The starting design was a 63-residue helical minibinder, and its target was a DUF5666 domain-containing protein from an unclassified Aureimonas. The design did not settle into any reliable position on the target, so there was no interface to describe at the outset. All structures and binding outcomes here were computed by structure prediction, and none was measured.

Target sequence: MTTPSQIDVSTLREGDVVTVRGKIIEMGKAGPLVSIDTLNPDPSGAFHHSRLDIVSVEPHPLKVGDRVLRGTSEVNIRAIAGEWAWTTWPNSESGAVSRLSDLVRA

Starting binder: SFSKKEQIFYDNFRSKAESLLENGASSFEITEKLFGPAEGREFPAKLIDALMAILSDVLRRKQ

Each mutant carried one substitution in the binder and was compared with its parent, the best design up to that point.

## Mutant 1: E42S

The binder with E42S was predicted to bind less avidly than the parent. The substitution replaced an acidic side chain with a small hydroxyl in the loop between the binder's second and third helices. Neither version docked convincingly, so the loss could not be traced to a contact.

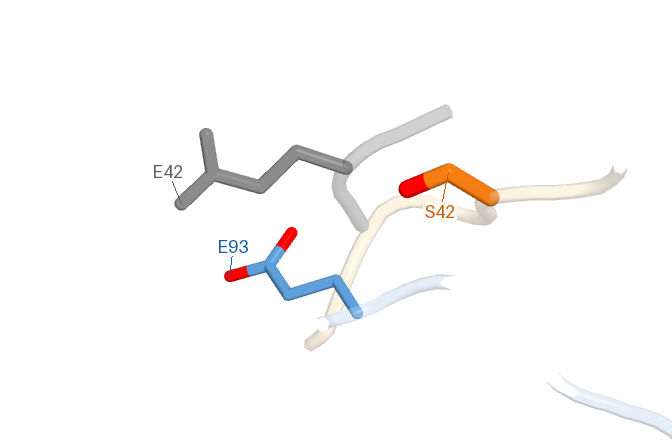
E42S near target Glu93, with the old binder laid onto the new pose, the old side chain in gray, the new one in orange and target residues in blue. Here and below, any dashes link polar atoms that lie close in one sampled model; the text counts only contacts that most of the models share.

## Mutant 2: P44L

With P44L, the modelled association deteriorated. Leucine removed the backbone constraint of proline at the end of the same loop and added a branched hydrocarbon, but the binder's placement remained uncertain.

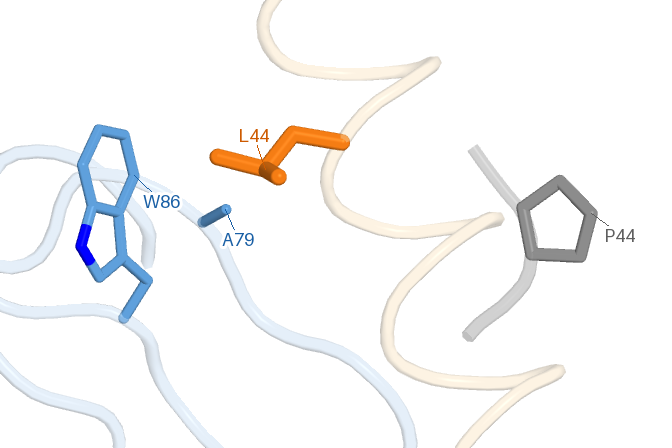
P44L with target Ala79 and Trp86, the old binder laid onto the new pose.

## Mutant 3: E39W

E39W likely made for a looser binder. Tryptophan offered a broad aromatic surface where the loop had carried a negative charge, yet no dependable pose emerged to show what either side chain touched.

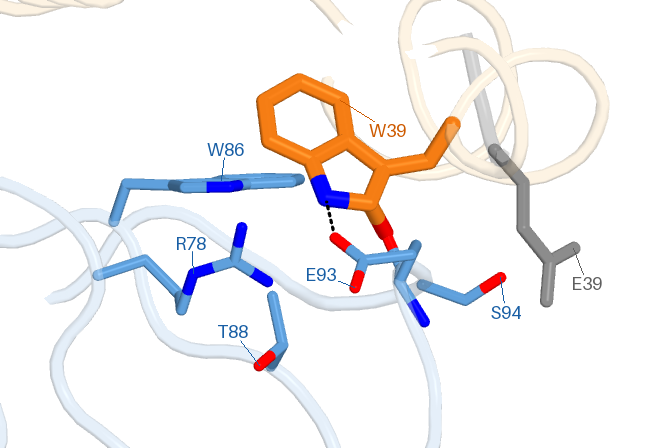
E39W with target Arg78, Trp86, Thr88, Glu93 and Ser94, the old binder laid onto the new pose.

## Mutant 4: F43Q

The effect of F43Q was to reduce predicted binding. A polar amide replaced an aromatic ring in the binder's loop. The lost hydrophobic surface may have mattered, though neither design had a defined interface against which to check that.

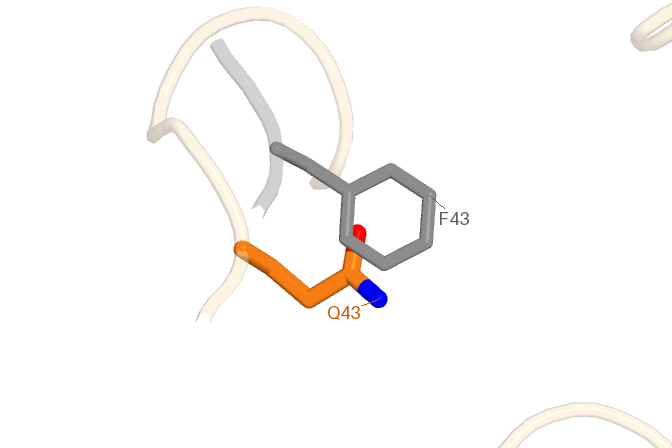
F43Q, with the old binder laid onto the new pose and no target residue close enough to draw.

## Mutant 5: F43K

The F43K mutant was expected to bind less avidly than the parent. Its position on the target was again unresolved. A flexible, positively charged side chain was thus no substitute for the ring either, which suggested a preference for something nonpolar here.

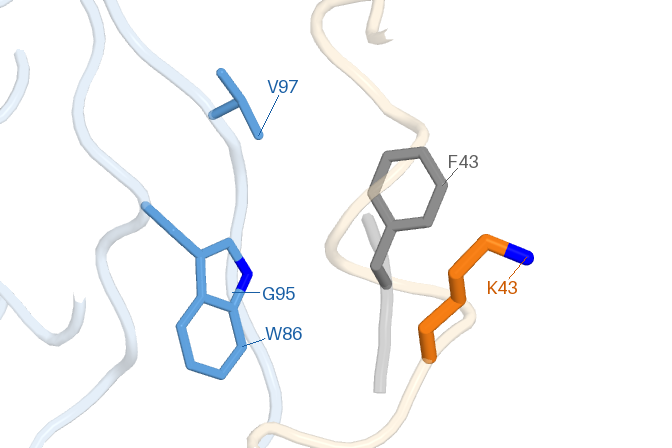
F43K with target Trp86, Gly95 and Val97.

## Mutant 6: P44Y

With P44Y, association appeared to weaken in the prediction, and the binder still found no settled site. Both an aliphatic and an aromatic replacement had now fared worse than proline, perhaps because its rigidity helped shape the approach to helix 3.

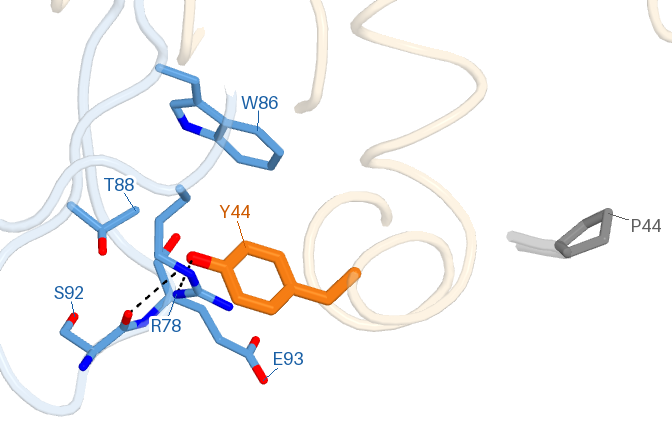
P44Y with target Arg78, Trp86, Thr88, Ser92 and Glu93, the old binder laid onto the new pose.

## Mutant 7: I48H

I48H gave a binder predicted to be looser than the parent. It put a polar imidazole in place of a branched hydrocarbon in helix 3. With the docking uncertain before and after, no contact accounted for the difference.

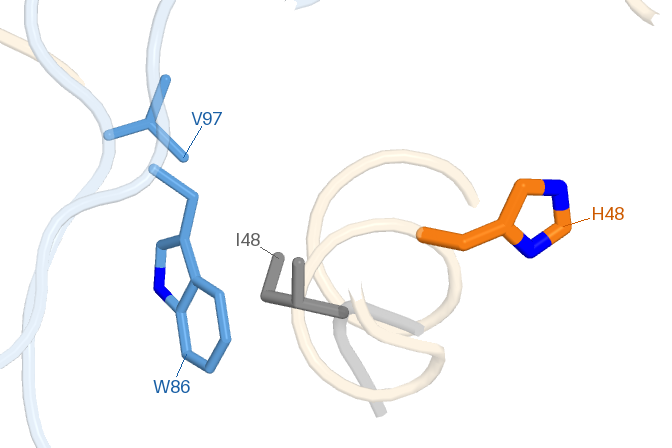
I48H with target Trp86 and Val97.

## Mutant 8: G40F

G40F reduced computed binding. Glycine can adopt loop conformations that are costly for other residues, and phenylalanine would have restricted these while adding bulk. That explanation was tentative, since this mutant also lacked a trustworthy pose.

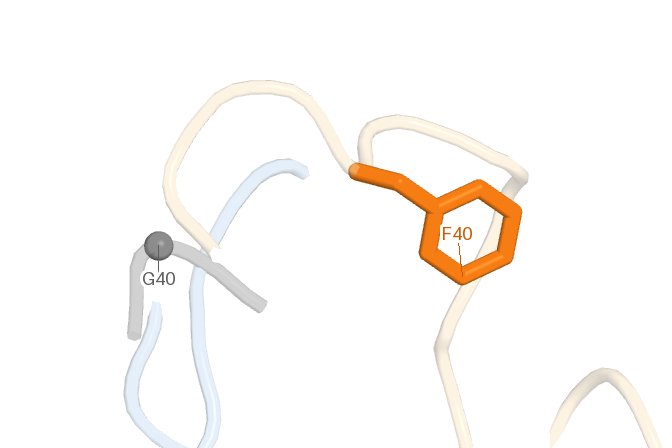
G40F, with the old binder laid onto the new pose and no target residue within drawing range.

## Mutant 9: L55Y

The binder with L55Y was predicted to bind more avidly than the parent, and it took up a well-defined position on the target. The new tyrosine, in helix 3, packed against target Ala81. An alanine leaves room for a flat ring to lie close to a strand, which may have helped fix the orientation.

The interface extended well beyond that contact. The binder's Phe35 lay against target Ala81, Trp84 and Trp86, and the backbone of its Gly40 hydrogen-bonded to that of target Val97. This mutant became the parent.

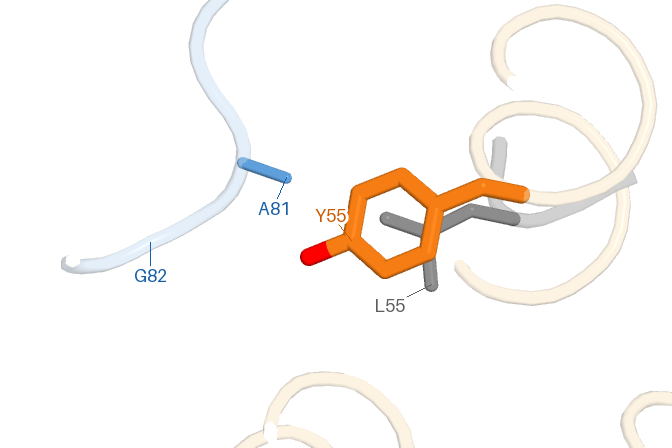
L55Y with target Ala81 and Gly82.

## Mutant 10: F35M

With F35M, the modelled association improved. The methionine, in helix 2, touched the same target residues as the phenylalanine had: Ala81, Trp84 and Trp86. Nearby, the binder's Ala38 came to rest against target Trp86, while the backbone hydrogen bond from Gly40 to target Val97 was lost.

A flexible thioether suits aromatic surfaces, and it probably adapted to the two tryptophans more easily than a rigid ring did. F35M was carried forward alongside L55Y.

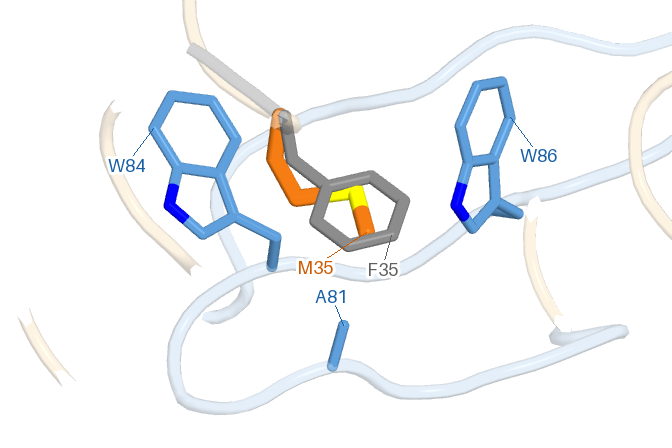
F35M with target Ala81, Trp84 and Trp86.

## Mutant 11: A45D

A45D was predicted to make a much looser binder. Ala45, at the start of helix 3, had packed against target Arg78 and Glu93 and made a backbone hydrogen bond to Glu93. Aspartate preserved all of this and added a salt bridge to Arg78, while the binder's Ala38 shifted from target Trp86 to Val97.

The likeliest explanation was that partly burying a carboxylate beside the target's acidic Glu93 cost more than the salt bridge repaid. The substitution was discarded.

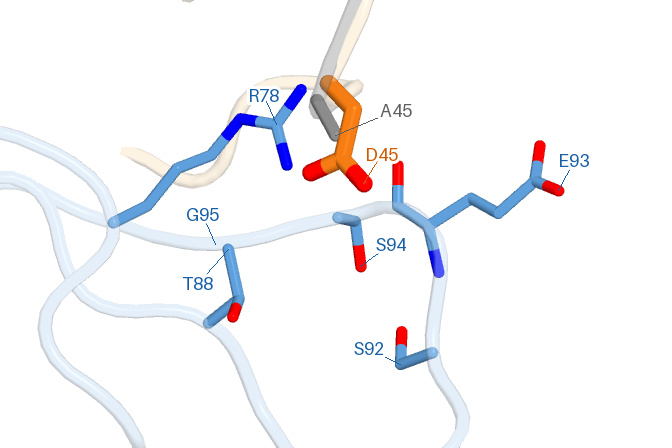
A45D with target Arg78, Thr88, Ser92, Glu93, Ser94 and Gly95.

## Mutant 12: G40L

G40L sharply reduced predicted binding. The parent's Gly40 only grazed target Val97, yet with leucine there the binder no longer docked reliably. Together with the earlier phenylalanine result, this suggested that the loop needed glycine's small size or backbone freedom more than any additional hydrophobic contact.

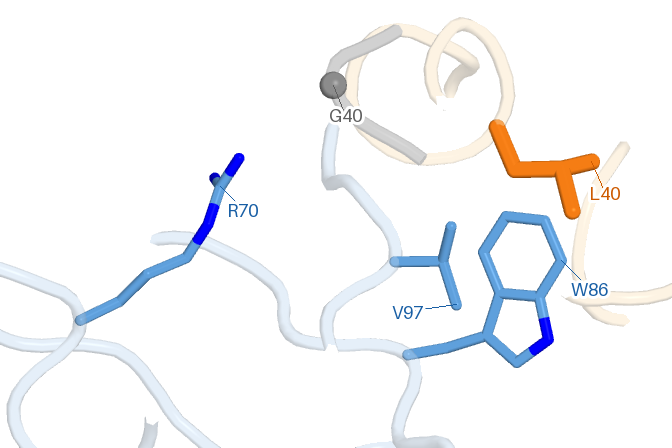
G40L with target Arg70, Trp86 and Val97, the mutant laid onto the parent's pose.

## Mutant 13: I48A

The I48A mutant was expected to bind far less avidly than the parent. Ile48 had rested on target Trp86 and Gly95, and cutting it back to a methyl group left the binder without a defined pose. Isoleucine presumably filled the space beside the indole and above the glycine. Alanine would have been too short for that job, and the histidine tried earlier too polar and flat.

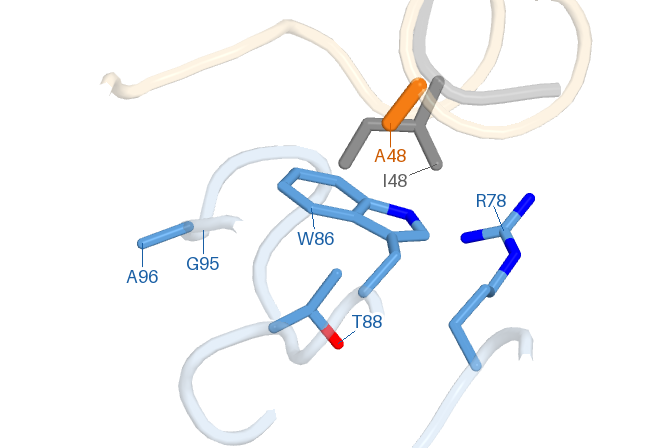
I48A with target Arg78, Trp86, Thr88, Gly95 and Ala96.

## Mutant 14: A45I

With A45I, predicted association strengthened. Isoleucine kept the alanine's packing against target Arg78 and Glu93, along with the backbone hydrogen bond to Glu93, and reached further to touch target Thr88 and Ser94.

Although these neighbours are polar, their methylene and methyl groups can support a hydrocarbon side chain. Set beside the aspartate result, this suggested a site with room to spare that was better filled without a negative charge. A45I joined L55Y and F35M in the parent.

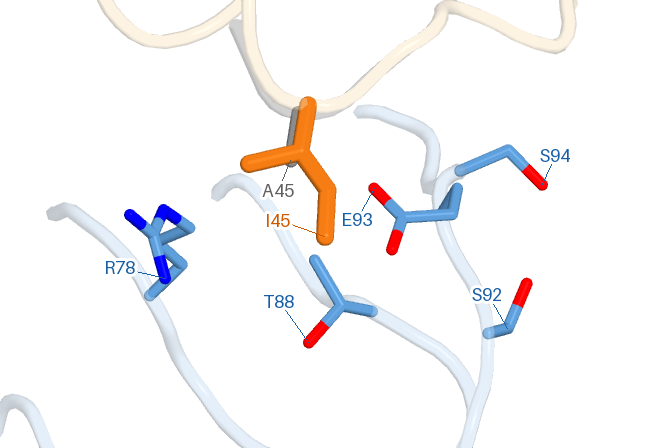
A45I with target Arg78, Thr88, Ser92, Glu93 and Ser94.

## Mutant 15: F43L

F43L likely made the binder much looser. Like Phe43, leucine packed against target Trp86 and kept a backbone hydrogen bond to target Gly95. The binder's Gly40 even regained its backbone bond to target Val97. The contacts therefore did not explain the loss, although leucine may have covered the indole less well than an aromatic ring.

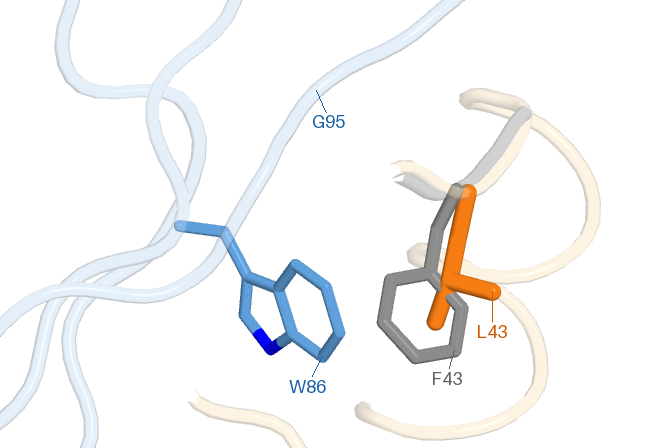
F43L with target Trp86 and Gly95.

## Mutant 16: F43W

F43W greatly reduced computed binding. Where Phe43 had sat against target Trp86 with its backbone paired to target Gly95, tryptophan left the whole binder's placement in doubt. Aromatic character alone was evidently insufficient. Since glutamine, lysine and leucine had also done worse, the position seemed to need the particular size and shape of a phenyl ring.

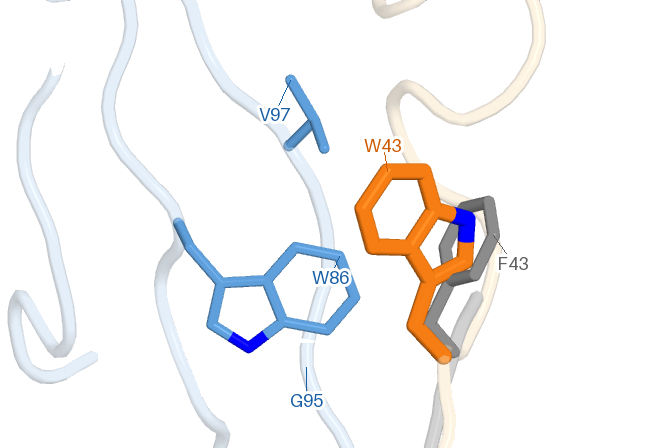
F43W with target Trp86, Gly95 and Val97.

## Mutant 17: M52R

The binder with M52R was predicted to bind far less avidly than the parent. Met52, in helix 3, had lain across target Ala79, Ala81 and Trp86, and with arginine no reliable pose remained. That largely nonpolar patch has no acidic side chain to pair with a guanidinium, so burying the charge was probably too costly.

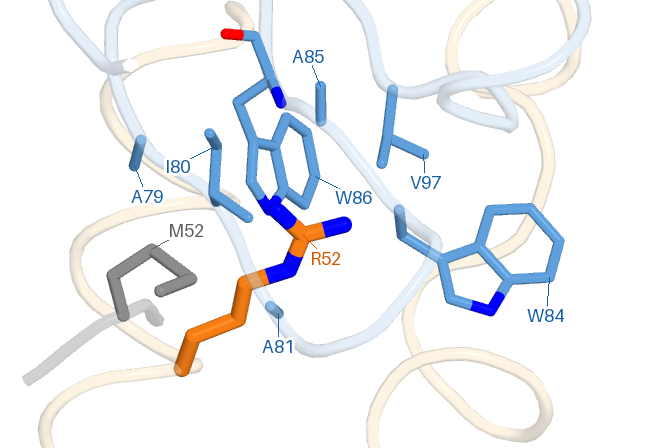
M52R with target Ala79, Ile80, Ala81, Trp84, Ala85, Trp86 and Val97, the mutant laid onto the parent's pose.

## Mutant 18: E32V

With E32V, the modelled association deteriorated markedly. Glu32, in helix 2, had packed against target Trp84, hydrogen-bonded to it and formed a salt bridge with target Arg99. Valine retained only the packing.

Elsewhere in the binder, Thr31 gained contact with target Trp84, Glu39 hydrogen-bonded to that same tryptophan, and Ala38 moved from target Trp86 to Val97. These adjustments apparently could not replace a carboxylate placed to engage both the indole and the arginine.

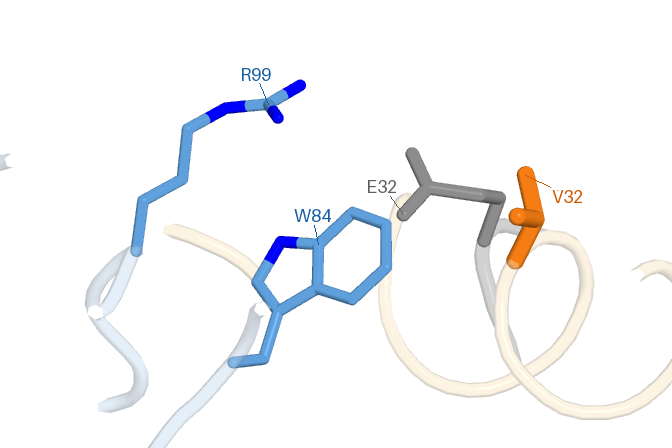
E32V with target Trp84 and Arg99.

## Mutant 19: G40P

G40P was predicted to give a much looser binder. The glycine's faint contact with target Val97 gave way to an equally marginal one between proline and target Arg70, which by itself explained little. Proline restricts the backbone and lacks an amide hydrogen. As with phenylalanine and leucine, the cost probably lay in the conformation of the loop.

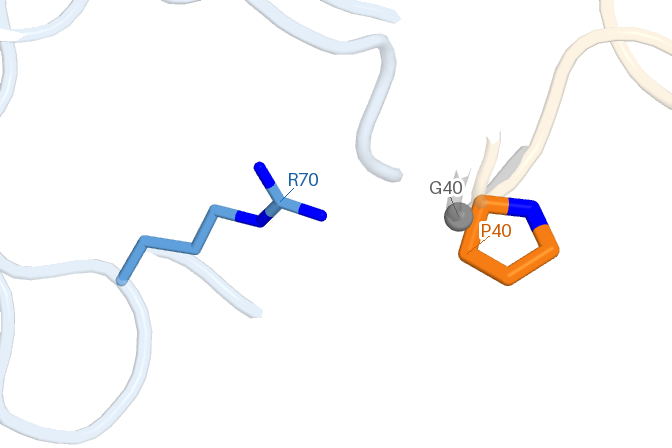
G40P with target Arg70.

## The final design

The best design overall was mutant 14, which combined L55Y, F35M and A45I. It was predicted to bind far better than the starting design, through a well-defined interface.

Final binder: SFSKKEQIFYDNFRSKAESLLENGASSFEITEKLMGPAEGREFPIKLIDALMAIYSDVLRRKQ

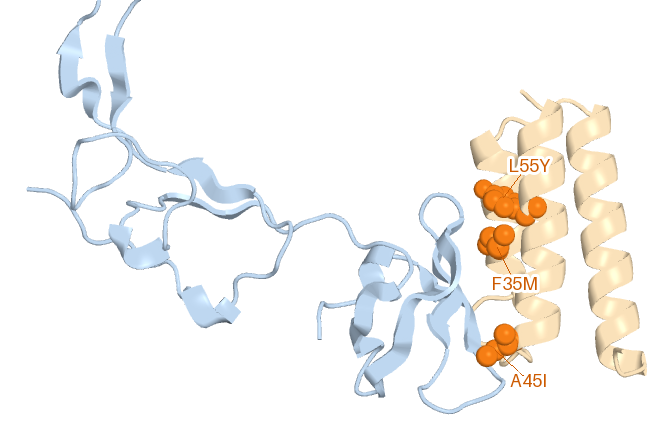
The whole final complex, with the target in pale blue, the binder in pale orange and the side chains that differ from the start as orange spheres.

## What the target wanted

The predictions favored close nonpolar packing over the target strands bearing Ala79, Ala81, Trp84 and Trp86. Target Trp86 was the centre, surrounded by the binder's Met35, Ala38, Phe43, Ile48, Leu51 and Met52, while the binder's Thr31 and Tyr55 helped cover target Ala81. The preferred side chains were a flexible methionine at 35, a phenyl ring at 43, a branched hydrocarbon at 48, methionine over arginine at 52 and tyrosine over leucine at 55. At binder position 45, isoleucine best filled the space among target Arg78, Thr88, Glu93 and Ser94.

Polar contacts bordered this core. The binder's Glu32 engaged target Trp84 and Arg99, and the predictions strongly favored it over valine. Binder Asp49, which was never varied, paired with target Arg78, and binder Glu42 packed against target Trp89 and hydrogen-bonded to target Ser94. The backbone at binder positions 43 and 45 bonded to target Gly95 and Glu93, respectively. Binder Glu39 lay against target Trp84 but also near the like charge of target Asp102, and its only tested replacement, tryptophan, did worse before any pose was established.

The predictions argued against a negative charge at binder position 45, a positive charge at 52, a small or polar residue at 48, and any of the tested replacements for Phe43, Gly40 or, less certainly, Pro44. They favored a good fit and an undisturbed loop over an extra salt bridge or backbone hydrogen bond.